# A nanobody against the strand surface of a bacterial clan AA aspartic protease

The surface that this nanobody covers on its target, a bacterial clan AA aspartic protease, consists mainly of β-strands and neighboring loops. It presents hydrophobic side chains among charged ones, along with backbone groups available for hydrogen bonding.

Target sequence: MITGTVNPDREATISLPLRGPDEREQEIEAVIDTGFNGFLTLPPAVIMALDLAFIGRGRAILANGSEDLFDIHEATVDWGDQTLSVEAEAADADPLVGTALLYGHDLRIHMVDGGVVTIARLTA

Starting nanobody sequence: DVQLQESGGGSVQAGGSLTLSCTASGLIYDIIRIGWYRQAPGKERELIATIGVTGAFYYKDSVQGRFIITRDNTGDNTKSTVTLQMNRLKPEDTAVYYCNTKFLEPGLDTWGQGTRVTVSS

All structures and binding outcomes described here come from prediction, and none has been measured. Residues are numbered sequentially along each chain, without an antibody numbering scheme. Each mutant is made from, and compared with, the parent sequence, meaning the best design up to that point.

In the starting model, binder I32 (CDR1), V53 and T54 (CDR2) and L104 (CDR3) gather around target F39. Binder R33 forms salt bridges with target E74 and E87, while binder F57 and L104 make backbone hydrogen bonds to target R57 and S85, respectively.

## CDR1 and CDR3 along the target strand from Q82 to E87

The binder bearing D30R is predicted to hold the target better than the parent sequence. In CDR1, the aspartate has no steady partner, whereas the arginine brushes target L84, A100 and Y103. These light contacts explain little, although swapping a negative charge for a positive one may suit a site that carries several glutamates. D30R is carried forward.

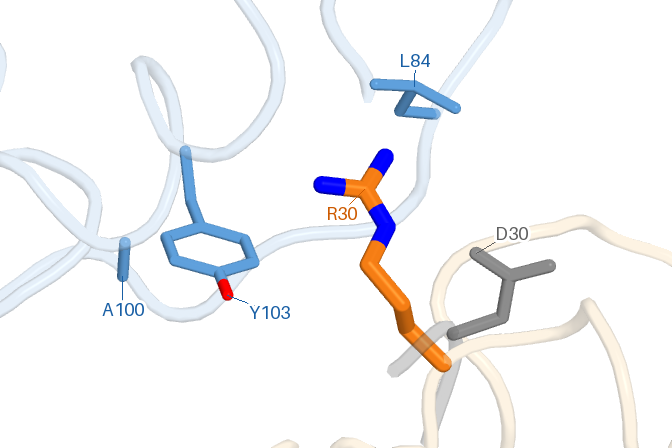
The binder's D30R change, with the old side chain in gray, the new one in orange, and target L84, A100 and Y103 in blue. In every panel, a dashed line is a polar contact in that particular model; the text follows the consensus of the predictions, so the two can differ.

The modeled complex suggests that I32L+P106V tightens binding. Binder L32 keeps the isoleucine's contact with target F39 and also lies against S85, V86 and E87. In CDR3, where proline only grazes target T83, valine rests against T83 and L84. Fuller coverage of this strand plausibly outweighs the loss of binder R33's salt bridge to target E87 and of binder L104's packing against target L84. Neither change can be credited alone, and both enter the parent sequence.

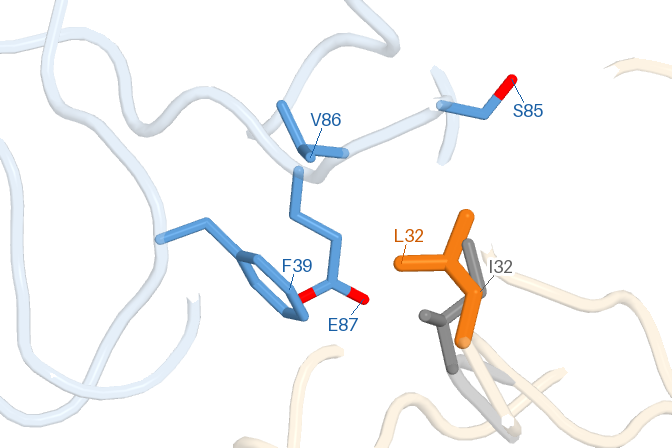
The binder's I32L change beside target F39, S85, V86 and E87.

## CDR2 and the contacts around target F39

Introducing F57T+Y58R brings a large decline in predicted binding. In the parent's CDR2, F57 shares a backbone hydrogen bond with target R57 and lies against R57, R59 and L69, while Y58 meets target F54. The mutant cannot be placed reliably on the target. Removing both aromatic rings may cost packing, and the new arginine may be unwelcome near the target's own arginines. The parent sequence is retained.

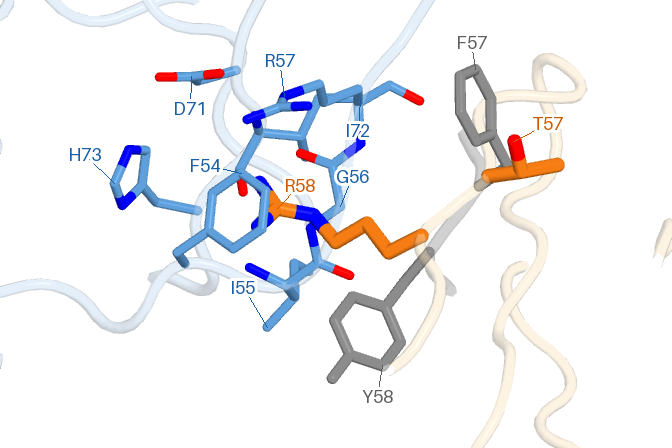
F57T+Y58R laid onto the parent's pose, with target F54, I55, G56, R57, D71, I72 and H73.

Predicted binding after A56G+L104M is better than that of the parent sequence. In CDR3, methionine preserves the contact with target F39 and the backbone bond to S85, and restores packing against L84. In CDR2, glycine trades alanine's packing against target I72 for glancing contacts with R57, G58 and I72. Binder T54 loses its contact with target F39 and its hydrogen bond to E87, and binder F57 leaves target L69. The reach of methionine or the backbone freedom of glycine could explain the gain, but their effects are not separated. Both changes are kept.

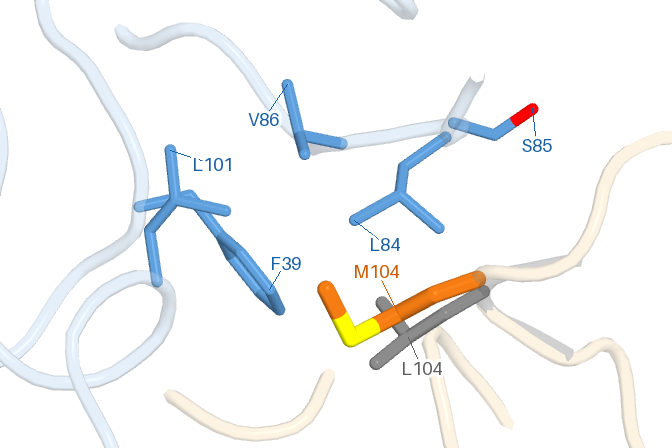
The binder's L104M change among target F39, L84, S85, V86 and L101.

The binder bearing L32V+R33I is expected to hold the target far less well than the parent sequence. In CDR1, the shorter valine still meets target F39, V86 and E87 but no longer reaches S85. Isoleucine keeps the arginine's contact with target I55 but cannot replace its salt bridge to E74. Either loss may matter, and the returning hydrogen bond from binder T54 to target E87 evidently does not compensate. Neither change is kept.

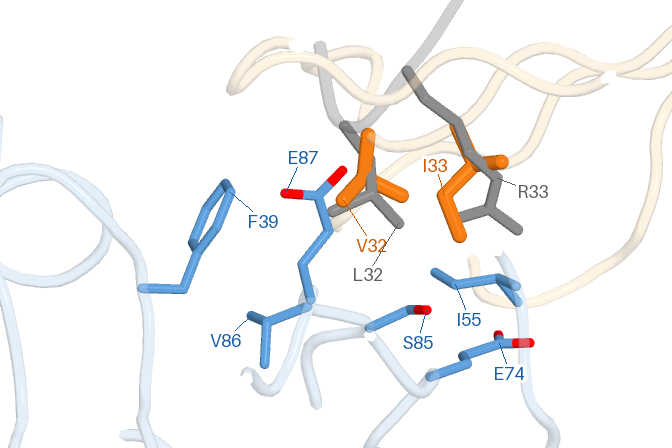
The binder's L32V+R33I changes with target F39, I55, E74, S85, V86 and E87.

Modeling suggests that Y29F+G52E greatly loosens binding. In the parent, Y29 of CDR1 leans on target Y103, and G52 of CDR2 lies just within reach of target E87. The mutant has no dependable bound arrangement. Phenylalanine removes only a hydroxyl, whereas glutamate adds bulk and negative charge near a target carboxylate, so G52E is the likelier cause on chemical grounds alone. The pair is set aside.

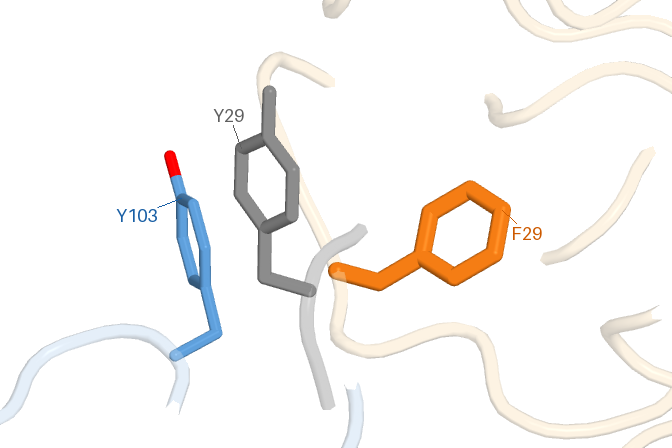
Y29F laid onto the parent's pose, next to target Y103.

With L32T+G56N comes a steep decline in computed binding. The parent's L32 spans target F39 and S85 through E87, and its G56 skims target R57, G58 and I72. How the replacements sit is uncertain, because no trustworthy complex emerges. Threonine offers less hydrophobic surface and asparagine may crowd the space beside CDR2, so either could contribute. The parent sequence stands.

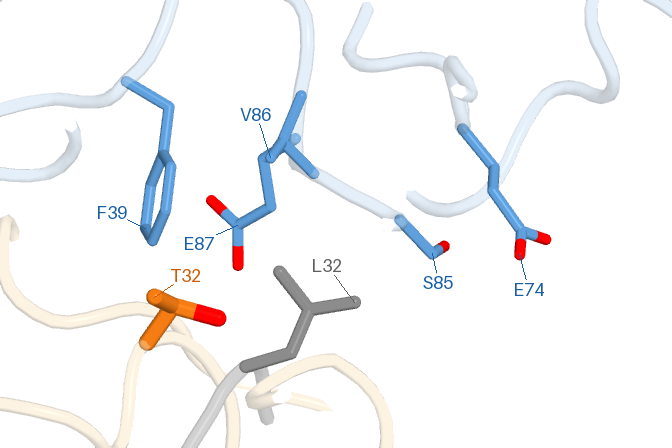
The binder's L32T change with target F39, E74, S85, V86 and E87.

## CDR3 beside target L84

Predicted binding after E105I is far worse than that of the parent sequence. The binder's glutamate makes only marginal contact with target L84, yet the isoleucine mutant cannot be positioned with confidence. The contacts do not explain so large an effect. A β-branched, hydrophobic residue might disturb the loop between binder M104 and V106. The glutamate stays.

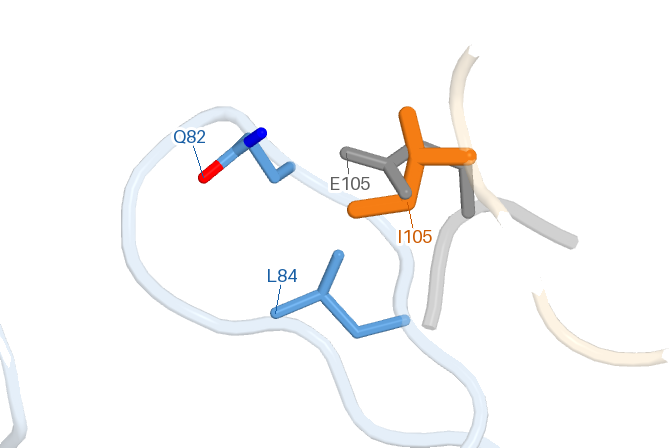
E105I laid onto the parent's pose, near target Q82 and L84.

## CDR1 facing target F39, E74 and E87

The binder bearing L32Y is predicted to hold the target less well than the parent sequence. Tyrosine retains leucine's contacts with target S85 and V86 but gives up F39 and E87. It forms a hydrogen bond to target E74, while binder R33 loses its salt bridge to that same residue. The new bond appears to be a poor exchange for these interactions, and the change is dropped.

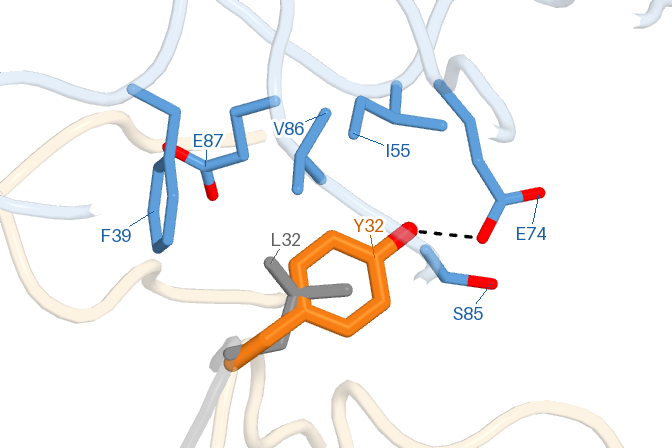
The binder's L32Y change among target F39, I55, E74, S85, V86 and E87.

The prediction for L32R is a greatly loosened complex. Leucine fits against target F39, S85, V86 and E87, whereas arginine leaves the binder without a credible placement. Although target glutamates are nearby, a long, charged side chain probably suits this packed position poorly, especially next to binder R33. Leucine is retained.

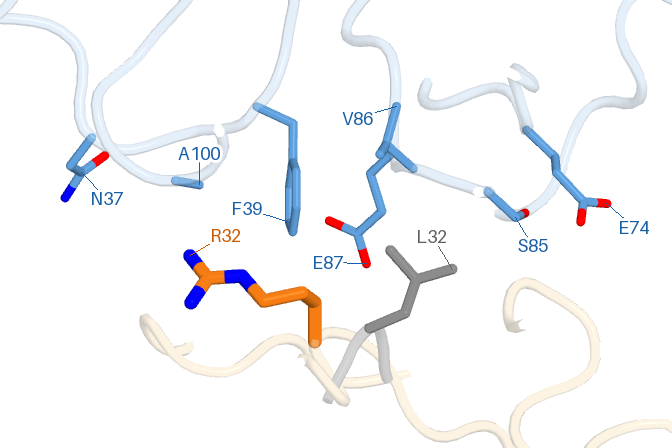
The binder's L32R change with target N37, F39, E74, S85, V86, E87 and A100.

Introducing R30E+R33H produces a large drop in predicted binding. Binder R30 lightly touches target Q82 and L84 in the parent, but glutamate finds no lasting contact. Histidine at position 33 merely grazes target E87, losing both the packing against I55 and the salt bridge to E74. Both changes make CDR1 less positive, which probably disfavors its approach to the target's acidic residues. Neither is carried forward.

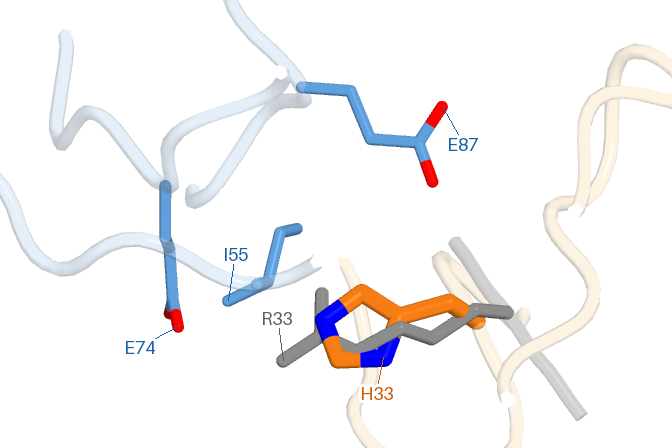
The binder's R33H change beside target I55, E74 and E87.

Computed binding after L32F is worse than that of the parent sequence. The ring keeps leucine's contacts with target S85, V86 and E87 and adds I55 and E74, but leaves F39. Binder R33 gains a hydrogen bond to the backbone of target I55 and loses its salt bridge to E74. Tyrosine also forfeits F39 and this bridge, which suggests that an aromatic ring here displaces interactions worth more than those it creates. The parent sequence is unchanged.

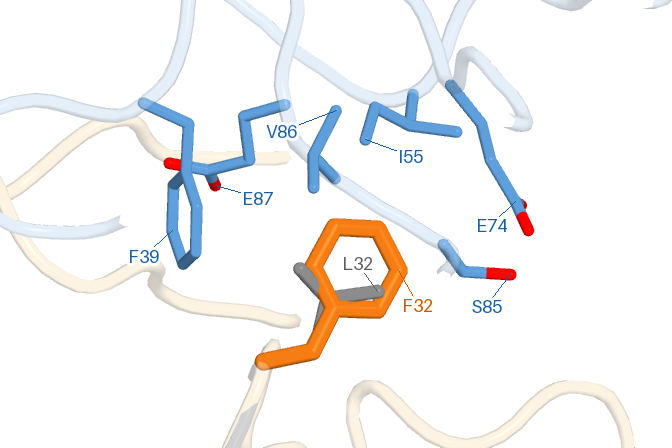
The binder's L32F change among target F39, I55, E74, S85, V86 and E87.

## CDR2 along target F54 to G58, with positions in the other loops

The binder bearing G56S+E105R is expected to bind far more weakly than the parent sequence. The original residues touch the target only lightly, binder G56 at R57, G58 and I72, and binder E105 at L84. No reliable complex is obtained for the mutant. Serine may restrict CDR2, or the charge reversal may unsettle CDR3, but the contacts cannot distinguish these possibilities. Both changes are discarded.

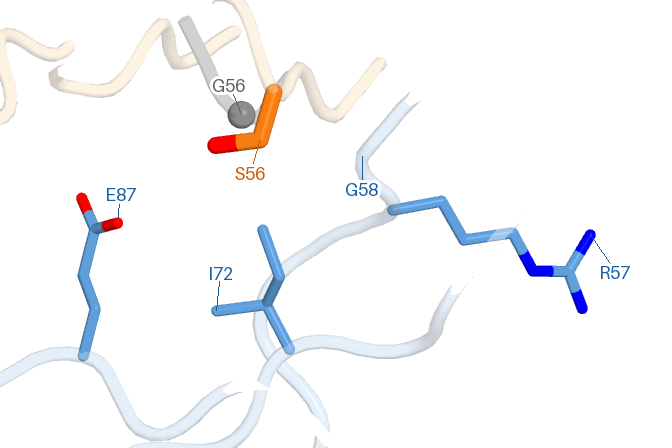
The binder's G56S change with target R57, G58, I72 and E87.

Modeling indicates that G56E+Y58M loosens binding substantially. In the parent, binder G56 passes close to target R57, G58 and I72, and binder Y58 brushes target I55 and G56. The mutant's position on the target is unresolved. Glutamate may be hard to accommodate so close to the strand, and losing the tyrosine ring could also contribute. Neither change is adopted.

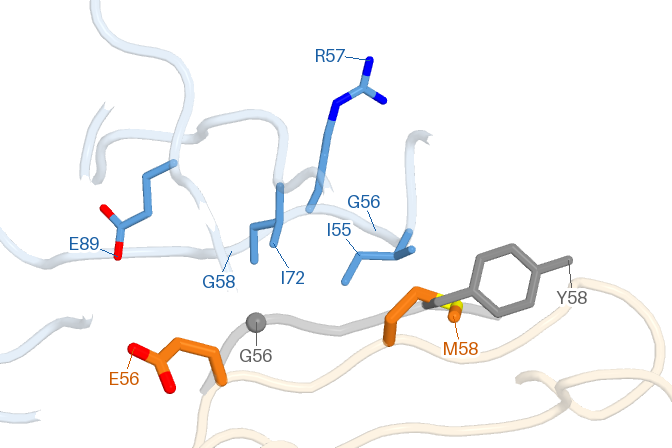
The binder's G56E+Y58M changes with target I55, G56, R57, G58, I72 and E89.

Introducing Y29N+Y58V leads to a sharp decline in predicted binding. Asparagine in CDR1 still rests against target Y103, and valine in CDR2 keeps the faint contacts with target I55 and G56. Binder T54 even regains its packing against target F39 and its hydrogen bond to E87. The contacts therefore do not account for the decline, though the tyrosines may supply surface area or loop support that smaller residues lack. Both tyrosines stay.

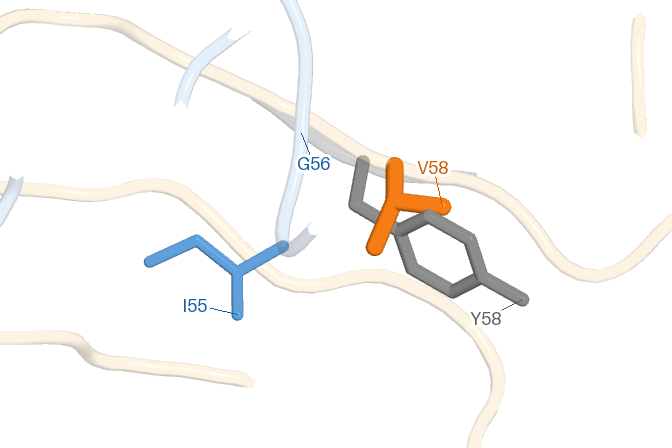
The binder's Y58V change beside target I55 and G56.

Modeled binding after R33F+Y58H is far worse than that of the parent sequence. Phenylalanine preserves the contact with target I55 but loses the salt bridge to E74. Histidine settles against target F54 in place of tyrosine's light contacts with I55 and G56, and binder T54 again bonds to target E87. The missing bridge is a plausible cause, consistent with the other R33 mutants, although each includes a second change. The pair is not kept.

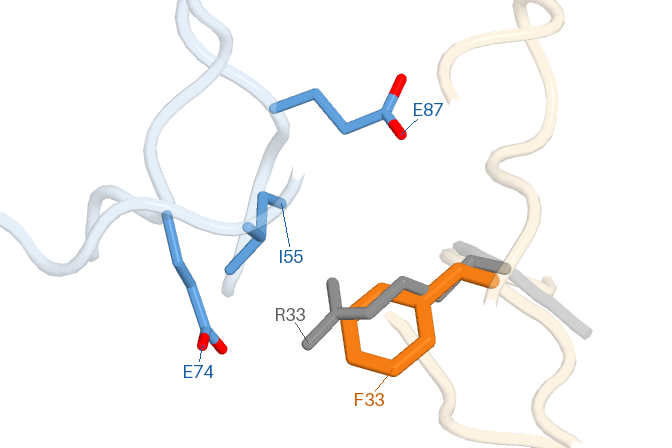
The binder's R33F change with target I55, E74 and E87.

## The interface as a whole

The best design carries D30R+I32L+A56G+L104M+P106V. It is predicted to bind far better than the starting nanobody, and its interface is modeled with confidence.

Final nanobody sequence: DVQLQESGGGSVQAGGSLTLSCTASGLIYRILRIGWYRQAPGKERELIATIGVTGGFYYKDSVQGRFIITRDNTGDNTKSTVTLQMNRLKPEDTAVYYCNTKFMEVGLDTWGQGTRVTVSS

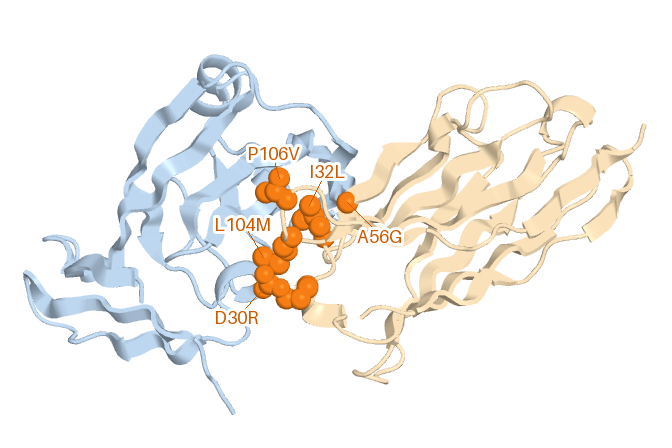
The whole final complex, with the target in pale blue, the binder in pale orange, and side chains that differ from the start as orange spheres.

The predictions favor a binder that covers target F39 and the strand from T83 to E87 with nonaromatic, hydrophobic side chains. Binder L32, V53 and M104 surround F39, while M104 and V106 cover target L84. Backbone hydrogen bonds join binder M104 to target S85 and binder F57 to target R57. An arginine at binder position 33 adds both packing against target I55 and a salt bridge to E74.

Around this center, the favored design places binder Y29 against target Y103, binder T54 against target N37, and the ring of binder F57 against target R57 and R59. It also has arginine at position 30, glycine at 52 and 56, tyrosine at 58 and glutamate at 105, despite their sparse contacts. Only the preferences at binder positions 30, 32 and 105 rest on single changes.

The predictions disfavor aromatic residues or arginine at binder position 32 and isoleucine at 105. Paired changes also argue, less directly, against replacing R33, enlarging the CDR2 glycines at 52 and 56, or removing the aromatic residues that follow them. Above all, they favor preserving the packing around target F39 and the salt bridge to target E74 over adding hydrogen bonds at their expense.